# Reading a Nanobody Interface, One Substitution at a Time

The target is a TNase-like domain-containing protein from Bacillaceae, and the binder is a nanobody.

Target sequence: MQPYFYNAECIGVTDGDTCTVKIDVGFGFSTIQKLRFLGVNTPERHVEGYEEATQFTEDKILNKEIIINTHKKDAFGRWLADIYYKEDDAYRSLNEDLLTNELAVVYK

Starting nanobody sequence: QVQLQESGGGLVQAGGSLRLSCAASGRIYSNAIFGWFRQAPGKEREFVAAISLSDGSTNYADSVKGRFTISRDNAKNTVYLQMNSLKPEDTAVYYCAALNFPSPLLKDEYWGQGTQVTVSS

Co-folded model of the target and the binder:
């Protein structure tokens, strides 16, 4: 496994670009962390598109095992991350899929 | 820089006991995780036991559960493996390893040199 790649389980979804995960840190131990998806921005609550983006993220990762690539902790205590989920025996980038399905815009 | 030094290995008859020690030098963070692994000749290295320094919680391989006990002395940055009811199949080089976390997801991994445990029938 490359540095900063972890196996994790998504245990909660806040919105389309934010979730809570249980991360396998090794030797049979885990940590619970909040993730912010790197490079994308989904609509906030009460904005058009919020429900669609949130539902998409939930359908792909909620209560499922995923692979994450963590970068750095932001000012709000969330880890900026790339999210990879399994679909049809292949891993896909959730960050990219949100963009290609027009559920998010690019965010720096 | 962290260094790990194992001690306590040796020759023991089946049914006997040994206590391994792993002393860590360097900066050890409070959430570090220590583990013991072993490797017998011609076999892959396998997990034995681990302990979290933050809360003392432990994990054991099924093959040693009930016979081996991992413990810690945070004041000495030392972790122990008490091995009871030893069997010839426990014969291996035992390695101490540590996961050290300067930040919750910034993991550094360290390994000791190993200590030989030989269990005669």
């Amino acid at each position: 496994m490359q540095p900063y790649f972890y196996n994790a389980e998504c245990i909660g979804v806040t919105d389309g670009d934010t979730c809570t995960v249980k991360i396998d840190v090794g030797f049979g131990f885990s940590t619970i962390q909040k993730l912010r998806f790197l490079g994308v921005n989904t609509p906030e609550r009460h904005v058009e598109g919020y429900e669609e983006a949130t539902q998409f993220t939930e359908d792909k990762i909620l209560n499922k095992e995923i692979i994450i690539n963590t970068h750095k902790k932001d000012a709000f205590g969330r880890w900026l991350a790339d999210i990879y989920y399994k679909e049809d025996d292949a891993y896909r980038s959730l960050n990219e899929d949100l963009l290609t399905n027009e559920l998010a815009v690019v965010y720096k | 820089q962290v260094q790990l030094q194992e001690s306590g290995g040796g020759l023991v008859q089946a049914g006997g006991s040994l206590r391994l020690s792993c002393a860590a030098s360097g900066r050890i963070y409070s959430n570090a995780i220590f583990g013991w692994f072993r490797q017998a000749p011609g076999k892959e290295r396998e997990f034995v036991a681990a302990i979290s320094l933050s809360d003392g919680s432990t994990n054991y391989a099924d093959s040693v559960k009930g016979r081996f006990t991992i413990s810690r002395d945070n004041a000495k940055n030392t972790v122990y493996l008490q091995m009871n009811s030893l069997k010839p199949e426990d014969t291996a080089v035992y390695y101490c390893a540590a996961l050290n976390f300067p930040s919750p997801l910034l993991k550094d991994e360290y390994w000791g040199q190993g200590t030989q445990v030989t269990v005669s029938s």

Every structure here is a computed model, and every ranking rests on predicted interfaces rather than measured affinities, so whether any of these designs really binds is unknown. Residues are numbered sequentially along each chain.

## 1. Asn59Gln

The first template is the starting nanobody. Its Asn59, in CDR2, hydrogen-bonds through its side chain to the backbone of the target's Phe27 and Gly28, and packs against Gly28 and Phe29. What happens if Asn59Gln lengthens that side chain by one carbon while keeping its amide?

The variant ranks about the same, and the template stays as it is. Gln59 still hydrogen-bonds to the backbone of Gly28 and still packs against Gly28 and Phe29, but the bond to Phe27 is gone. The likely reason for the small effect is that the amide, the group suited to bonding with backbone, is preserved.

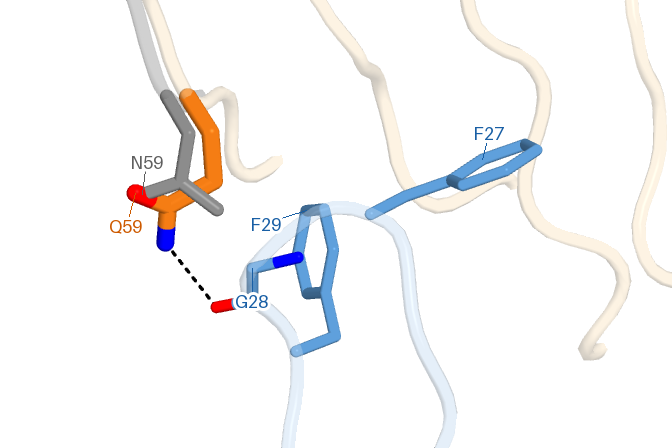
Asn59Gln beside the target's Phe27, Gly28 and Phe29, with the old side chain in gray, the new one in orange and the target's residues in blue. These views use one predicted model apiece and draw its polar contacts as dashes; a bond that most other predictions lack is treated as absent in the text.

## 2. Leu99Tyr

Leu99 lies in CDR3 and packs against the target's Gly26 and Phe27. Tyrosine is larger, aromatic and carries a hydroxyl. Does Leu99Tyr make more of this apolar contact?

It ranks far worse, so Leu99 stays. The model no longer places the binder with confidence, which leaves no new contacts to interpret. Since this is the only substitution, the loss belongs to it; perhaps tyrosine is too bulky or too polar for a place that leucine fills.

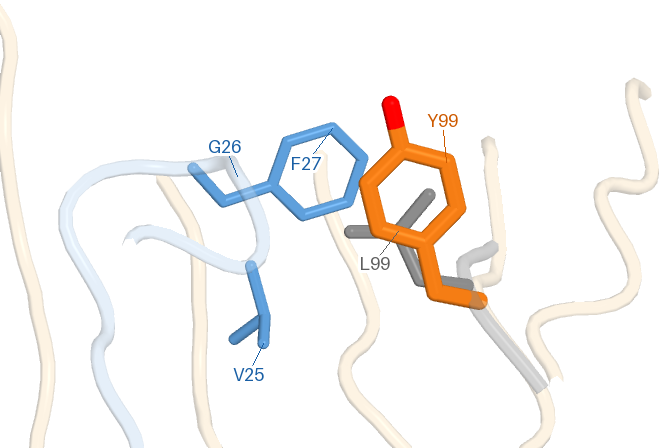
Leu99Tyr beside the target's Val25, Gly26 and Phe27.

## 3. Ser52Arg

Ser52, in CDR2, is a small polar residue packing against the target's Phe29. Ser52Arg puts a long, positively charged side chain there. How does the exchange rank?

The variant ranks better, and Arg52 is carried forward into the template. The listed partner is unchanged: Arg52 also packs against Phe29. A longer side chain can cover more of an aromatic ring, and a positive charge can sit favorably near one, which may account for the predicted gain.

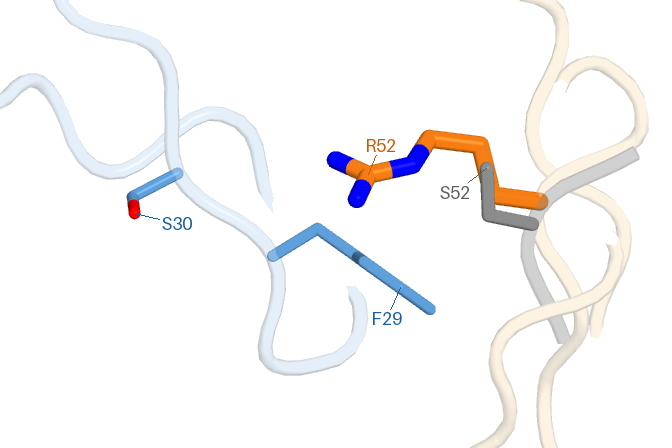
Ser52Arg beside the target's Phe29 and Ser30.

## 4. Ser103Arg, Leu106Lys and Lys107Pro

Three CDR3 positions change together. In the template, Ser103 only grazes the target's Trp79, Leu106 packs against Tyr4 and Trp79, and the side chain of Lys107 hydrogen-bonds to the backbone of Val25. Can the loop accept Ser103Arg, Leu106Lys and Lys107Pro at once?

The answer is a far worse ranking, and none of the three is kept. Arg103 finds no lasting partner on the target, Lys106 packs against Pro3 instead of Tyr4 and Trp79, and Pro107 merely brushes Val25. Ala50 gains packing on Phe29. Proline's side chain cannot form the hydrogen bond that lysine made, a plausible part of the loss, though the three effects cannot be separated.

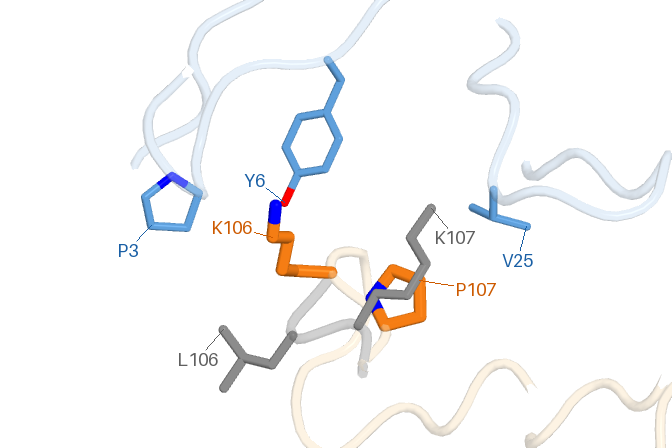
Leu106Lys and Lys107Pro near the target's Pro3, Tyr6 and Val25, with the old binder laid onto the new pose.

## 5. Ile33His, Arg52Met and Leu99Met

This variant reaches across all three CDRs. Ile33, in CDR1, packs against the target's Phe27 and Phe29; Arg52 packs against Phe29; Leu99 packs against Gly26 and Phe27. What if they become histidine, methionine and methionine?

The variant ranks far worse, and the template is unchanged. No trustworthy placement emerges, so the fate of each contact is unknown. Histidine is more polar than isoleucine and may suit the two phenylalanines less well, but this trial cannot say which substitution matters most.

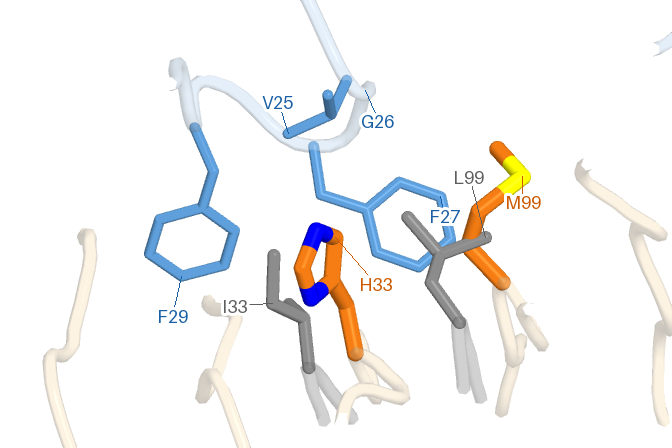
Ile33His and Leu99Met near the target's Val25, Gly26, Phe27 and Phe29.

## 6. Ala50Phe, Ser103Thr and Leu105Ile

Ala50, in CDR2, packs against the target's Phe27, while Ser103 just touches Trp79. Leu105, in CDR3, has the widest reach: it packs against Tyr6, Ile23, Gln33, Thr70 and Trp79, and its backbone hydrogen-bonds to Tyr6. Is there room for Ala50Phe, Ser103Thr and the subtle reshaping of Leu105Ile?

Apparently not as a set: the ranking is far worse and the template stands. Again the predicted binding pose is too uncertain to read contacts from. Ala50Phe is much the largest change in size, so crowding against Phe27 is a reasonable suspicion, but no more than that.

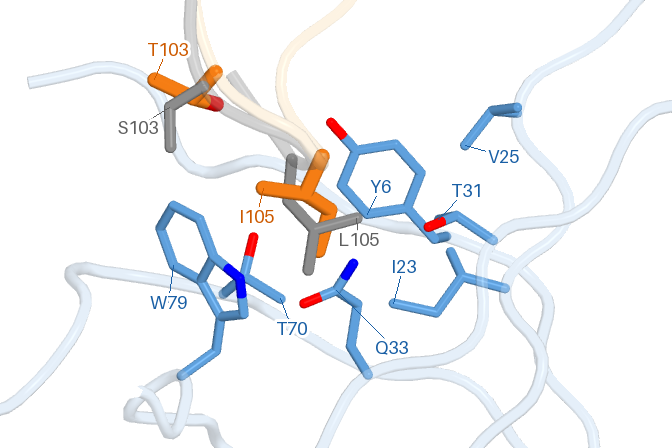
Leu105Ile and Ser103Thr near the target's Tyr6, Ile23, Val25, Thr31, Gln33, Thr70 and Trp79.

## 7. Ile51Val, Asn59Ser and Leu105Phe

Here Ile51, a CDR2 residue that lightly touches the target's Phe29, becomes valine. Asn59, with its side-chain hydrogen bonds to the backbone of Phe27 and Gly28 and its packing on Phe29, becomes serine. Leu105, packed among Tyr6, Ile23, Gln33, Thr70 and Trp79, becomes phenylalanine. Which contacts survive?

Many do, yet the variant ranks far worse and is set aside. Phe105 keeps every listed contact of Leu105, including the backbone hydrogen bond to Tyr6, and Val51 still lightly touches Phe29. Ser59 packs on Phe29 but loses both hydrogen bonds. Nearby, Leu106 gives up Tyr4, while Ala50 gains Phe29 and Pro104 gains Gln33. Serine is shorter than asparagine and lacks its amide, which fits the lost bonds; whether that drives the ranking is unresolved.

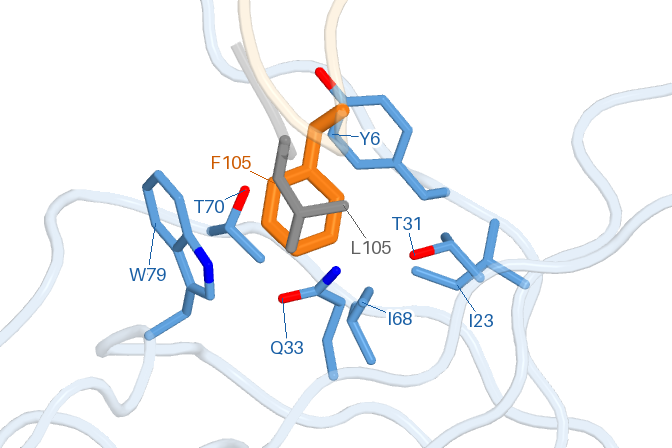
Leu105Phe among the target's Tyr6, Ile23, Thr31, Gln33, Ile68, Thr70 and Trp79.

## 8. Leu99Arg

Back to a single position: Leu99, packed against the target's Gly26 and Phe27. Would Leu99Arg, long and charged, do there what arginine does at position 52?

No: it ranks far worse, and leucine remains. The model offers no dependable pose, hence no new contacts. The likely reason is that a charged group is costly to bury where an apolar side chain had been packing. The same amino acid can rank well in one place and badly in another.

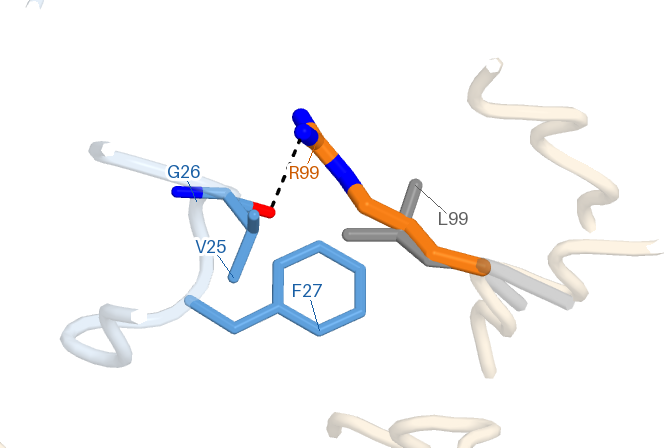
Leu99Arg beside the target's Val25, Gly26 and Phe27.

## 9. Arg52Leu, Ser103Glu and Lys107Arg

The template's Arg52 packs against the target's Phe29, Ser103 grazes Trp79, and the side chain of Lys107 hydrogen-bonds to the backbone of Val25. Suppose Arg52Leu removes a charge, Ser103Glu adds an opposite one, and Lys107Arg keeps one. Where does the balance fall?

It falls close to level: the variant ranks about the same, and the template is retained. Leu52 still packs on Phe29, and Glu103 still only grazes Trp79. Arg107 keeps the hydrogen bond to Val25 and adds packing on Tyr6. Arginine's larger end group may explain that extra contact, but gains and losses could be cancelling among the three.

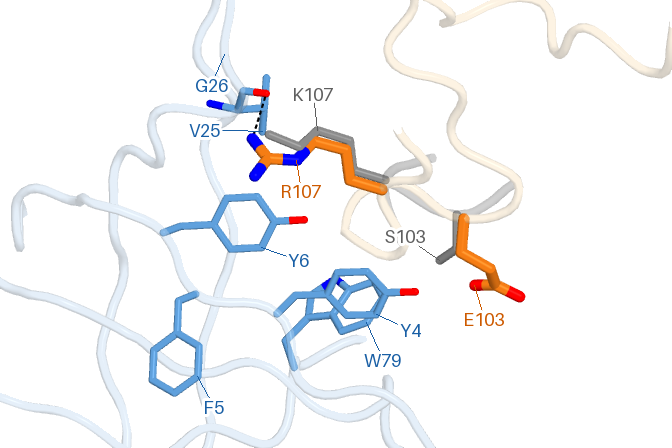
Lys107Arg and Ser103Glu near the target's Tyr4, Phe5, Tyr6, Val25, Gly26 and Trp79.

## 10. Phe34Leu, Asn59Tyr and Leu106Ser

Phe34, in CDR1, makes slight contact with the target's Phe27. Asn59 hydrogen-bonds to the backbone of Phe27 and Gly28 and packs on Phe29, and Leu106 packs on Tyr4 and Trp79. How does the interface respond to Phe34Leu, Asn59Tyr and Leu106Ser together?

The variant ranks far worse, and all three substitutions are dropped. Leu34 has no steady target contact. Tyr59 packs on Gly28 and Phe29 but makes neither hydrogen bond, and Ser106 keeps Tyr4 while losing Trp79. Serine, small and polar, can offer less apolar surface than leucine, so some weakening there is expected, though its share is unknown.

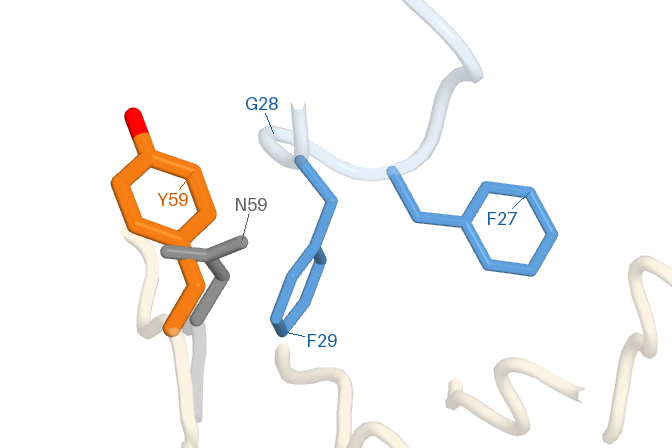
Asn59Tyr beside the target's Phe27, Gly28 and Phe29.

## 11. Ile51Gln, Ser103Glu and Lys107Arg

Ser103Glu and Lys107Arg return, this time with Arg52 left in place and Ile51Gln added. In the template, Ile51 lightly touches the target's Phe29, Ser103 grazes Trp79, and Lys107 hydrogen-bonds to the backbone of Val25. Does the new company change the result?

It does: this variant ranks better, and all three substitutions enter the template. Glu103 now forms a salt bridge with the target's Lys73 and packs on Trp79. Arg107 packs on Tyr6 while keeping its bond to Val25, Gln51 still only touches Phe29, and Arg52 gains a side-chain hydrogen bond to the backbone of Ser30. The pairing of opposite charges at Glu103 and Lys73 is a likely contributor. Yet trial 9 had the same Glu103 without that bridge, so its benefit seems to depend on the surroundings.

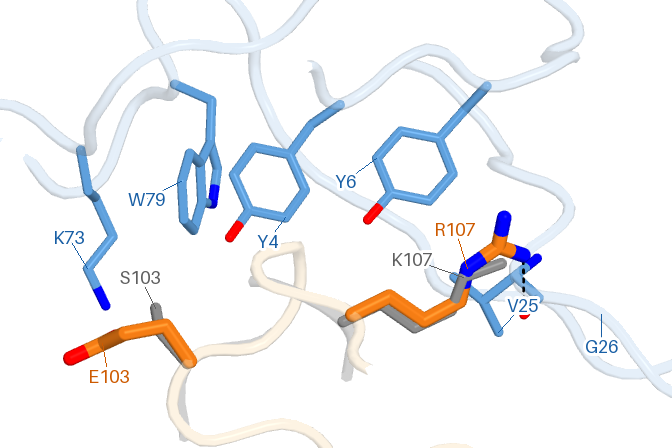
Lys107Arg and Ser103Glu near the target's Tyr4, Tyr6, Val25, Gly26, Lys73 and Trp79.

## 12. Gln51Ile, Arg52Lys and Asp108Gln

Gln51Ile restores the starting residue at a position that barely meets the target's Phe29. Arg52, which packs on Phe29 and hydrogen-bonds to the backbone of Ser30, becomes lysine. Asp108, in CDR3 with no steady target contact, becomes glutamine. What does this exchange of polar and charged groups do?

The variant ranks better, and Ile51, Lys52 and Gln108 all join the template. Lys52 packs on Phe29 but loses the hydrogen bond to Ser30; Ile51 touches Phe29 lightly, and Gln108 still has no steady partner. The contacts do not explain the gain. They show only that the bond to Ser30 is not essential to a better predicted ranking.

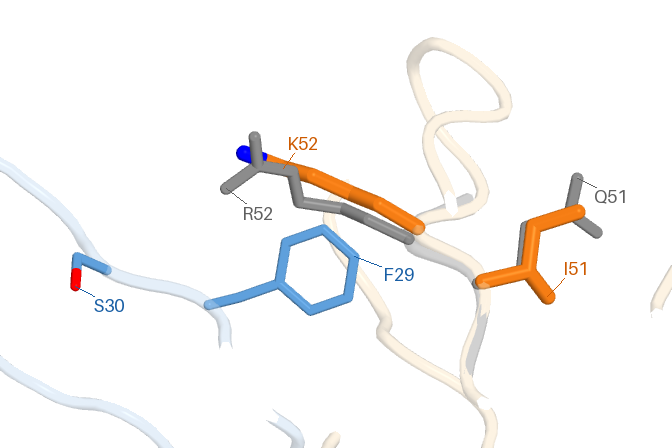
Arg52Lys and Gln51Ile near the target's Phe29 and Ser30.

## 13. Phe34Trp, Asn59Tyr and Leu99Arg

Phe34 lightly touches the target's Phe27. Asn59 hydrogen-bonds to the backbone of Phe27 and Gly28 and packs on Gly28 and Phe29, and Leu99 packs on Gly26 and Phe27. Can the improved template absorb Phe34Trp, Asn59Tyr and Leu99Arg?

It cannot, by this prediction: the ranking is far worse, and the template holds. The pose is too unsure for contacts to be described. Leu99Arg alone also ranks far worse in trial 8, so a charge in this apolar spot is a likely contributor; the other two substitutions remain unjudged.

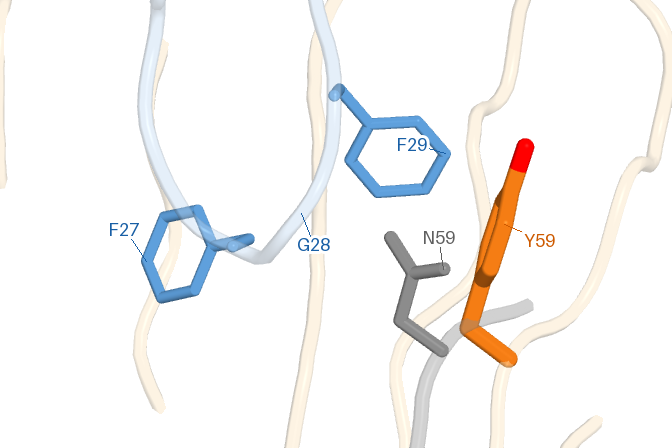
Asn59Tyr beside the target's Phe27, Gly28 and Phe29.

## 14. Ala98Gly, Pro104Asp and Leu105Arg

Three neighbors in CDR3 change. Ala98 brushes the target's Phe27, Pro104 packs on Gln33 and Trp79, and Leu105 packs on Tyr6, Ile23, Gln33, Thr70 and Trp79, with a backbone hydrogen bond to Tyr6. What follows from Ala98Gly, Pro104Asp and Leu105Arg?

A far worse ranking follows, and nothing is carried forward. Arg105 swaps its broad contacts for packing and a hydrogen bond at Tyr4, Asp104 just grazes Trp79, and Gly98 still brushes Phe27. Leu106 shifts to Tyr6, Ile23 and Gln33, leaving Tyr4; Leu99 loses Gly26, and Glu103 loses its packing on Trp79. Two apolar residues have become charged, which probably suits this largely apolar patch poorly.

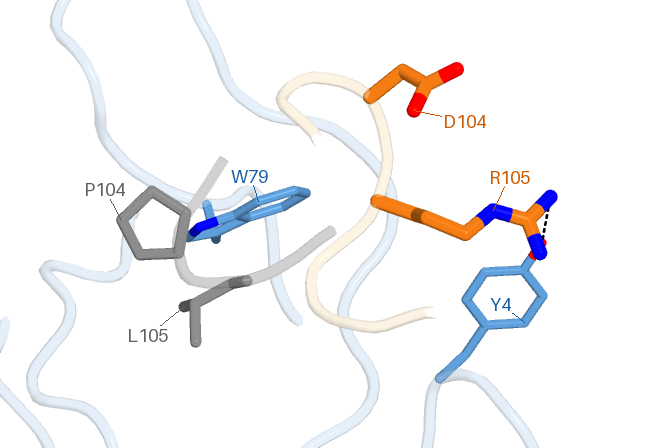
Leu105Arg and Pro104Asp near the target's Tyr4 and Trp79, with the old binder laid onto the new pose.

## 15. Thr58Leu, Asn59Thr and Leu106Met

Thr58, in CDR2, lightly touches the target's Phe29. Its neighbor Asn59 holds the backbone of Phe27 and Gly28 and packs on Gly28 and Phe29, and Leu106 packs on Tyr4 and Trp79. Are Thr58Leu, Asn59Thr and Leu106Met mild enough to pass?

The variant ranks worse, though not drastically so, and the template stays. Thr59 keeps the hydrogen bond to Phe27 but loses the one to Gly28 and the packing there. Met106 retains Tyr4 but not Trp79. Leu58 touches Phe29 as lightly as before, and Ser57 gains packing on it. Threonine lacks the amide of asparagine, which may explain the thinner bonding, but the blame cannot be divided.

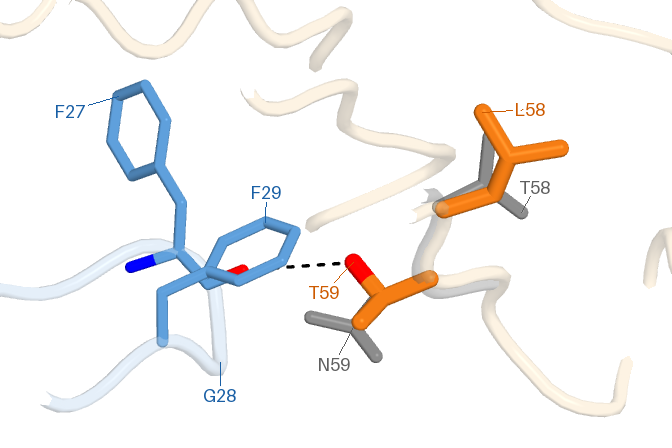
Asn59Thr and Thr58Leu near the target's Phe27, Gly28 and Phe29.

## 16. Lys52Leu, Arg107Lys and Gln108Asp

Lys52 packs on the target's Phe29. Arg107 packs on Tyr6 and hydrogen-bonds to the backbone of Val25, while Gln108 has no steady contact. Does the template need these residues, or will Lys52Leu, Arg107Lys and Gln108Asp serve as well?

As a group they rank worse, so the template keeps its own. Leu52 still packs on Phe29, and Lys107 keeps the bond to Val25 but not the packing on Tyr6. Asp108 makes no steady contact. Glu103, itself untouched, loses its salt bridge with Lys73. That lost charge pairing may contribute to the lower ranking, although its cause is not evident.

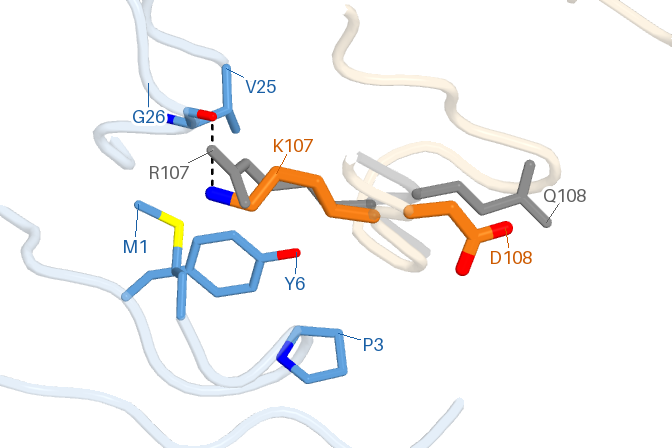
Arg107Lys and Gln108Asp near the target's Met1, Pro3, Tyr6, Val25 and Gly26.

## 17. Phe101Tyr

Phe101, in CDR3, packs on the target's Val25. Phe101Tyr keeps the aromatic ring and adds one hydroxyl. Is that extra polar group useful?

The variant ranks far worse, and phenylalanine stays. On paper Tyr101 gains: it packs on Tyr6 and its side chain hydrogen-bonds to the backbone of Val25, while the backbone of Arg107 bonds to Tyr6. Elsewhere, however, Asn59 loses its packing on Gly28, and Glu103 loses both the salt bridge with Lys73 and its packing on Trp79. The added polar group probably brings local bonds at the expense of the wider fit.

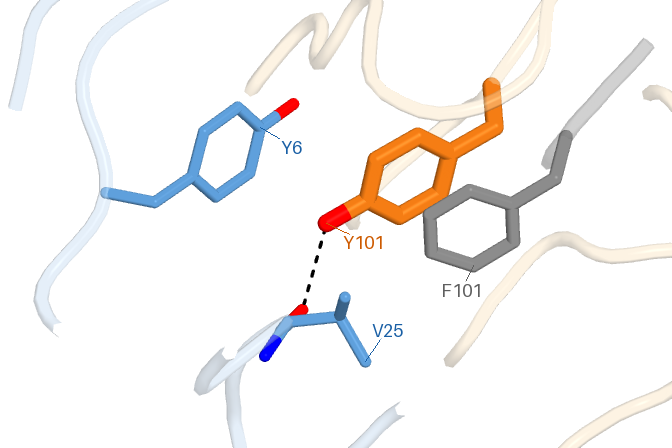
Phe101Tyr beside the target's Tyr6 and Val25.

## 18. Ala50Phe, Phe101Trp and Glu103Gly

Ala50 packs on the target's Phe27, Phe101 on Val25, and Glu103 both packs on Trp79 and pairs with Lys73. What becomes of the interface with Ala50Phe, Phe101Trp and Glu103Gly?

The variant ranks far worse, and the template is unchanged. No confident arrangement is predicted, so individual contacts cannot be traced. Glycine has no side chain with which to pair with Lys73, one likely loss; two enlarged aromatic positions may add to the trouble.

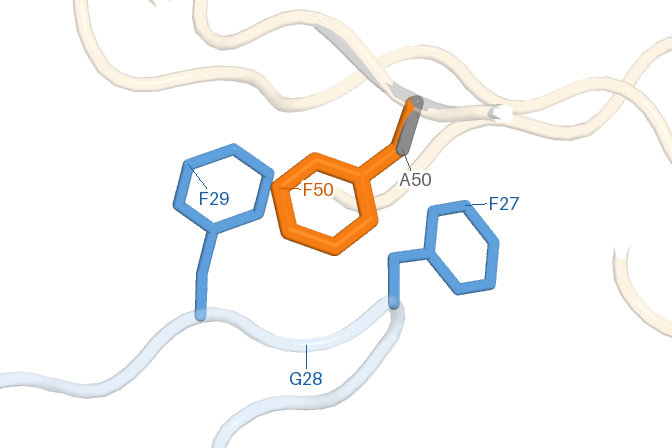
Ala50Phe near the target's Phe27, Gly28 and Phe29, with the variant laid onto the earlier design's pose.

## What this target wants from a binder

The best design overall is the template formed in trial 12. It differs from the starting nanobody by Ser52Lys, Ser103Glu, Lys107Arg and Asp108Gln, and it ranks far better than that start.

Final nanobody sequence: QVQLQESGGGLVQAGGSLRLSCAASGRIYSNAIFGWFRQAPGKEREFVAAIKLSDGSTNYADSVKGRFTISRDNAKNTVYLQMNSLKPEDTAVYYCAALNFPEPLLRQEYWGQGTQVTVSS

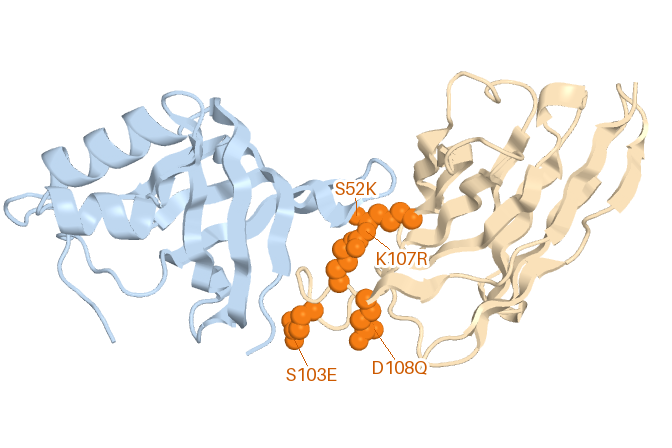
The whole final complex, with the target in pale blue, the binder in pale orange and the side chains that differ from the start as orange spheres.

The predictions favor an apolar core around the target's Phe27 and Phe29. Leucine at 99 is the clearest requirement, since tyrosine and arginine each rank far worse alone. Phenylalanine at 101 is similarly supported against tyrosine. Ile33 and Ala50 also belong to this core; replacing them with histidine or phenylalanine appears only in poorly ranked combinations, so caution is wiser than certainty.

At the other end, Leu105 and Leu106 cover the patch around Tyr4, Tyr6 and Trp79, with Pro104 beside them. Every variant that changes any of the three ranks worse or far worse, but always alongside other substitutions. Keeping these residues apolar is the safer choice, and Phe105 warns that preserved contacts do not guarantee a good ranking.

Around the core, polar groups have specific jobs. Position 59 favors an amide: asparagine and glutamine rank about equally, while serine, threonine and tyrosine occur only in variants that rank worse. Position 52 favors a long, positively charged side chain over Phe29; arginine earns this alone, and lysine within a better combination. Glutamate at 103 can pair with Lys73, and arginine at 107 can hold the backbone of Val25 while packing on Tyr6, but their gain came jointly and depends on context. Gln108 belongs to the best design without a contact to explain its role.

What to avoid, then, is charge in the apolar core, extra bulk or polarity at 99 and 101, and proline at 107, where the hydrogen bond to Val25 is lost. The advice on 107 remains tentative, because proline was tried only in company.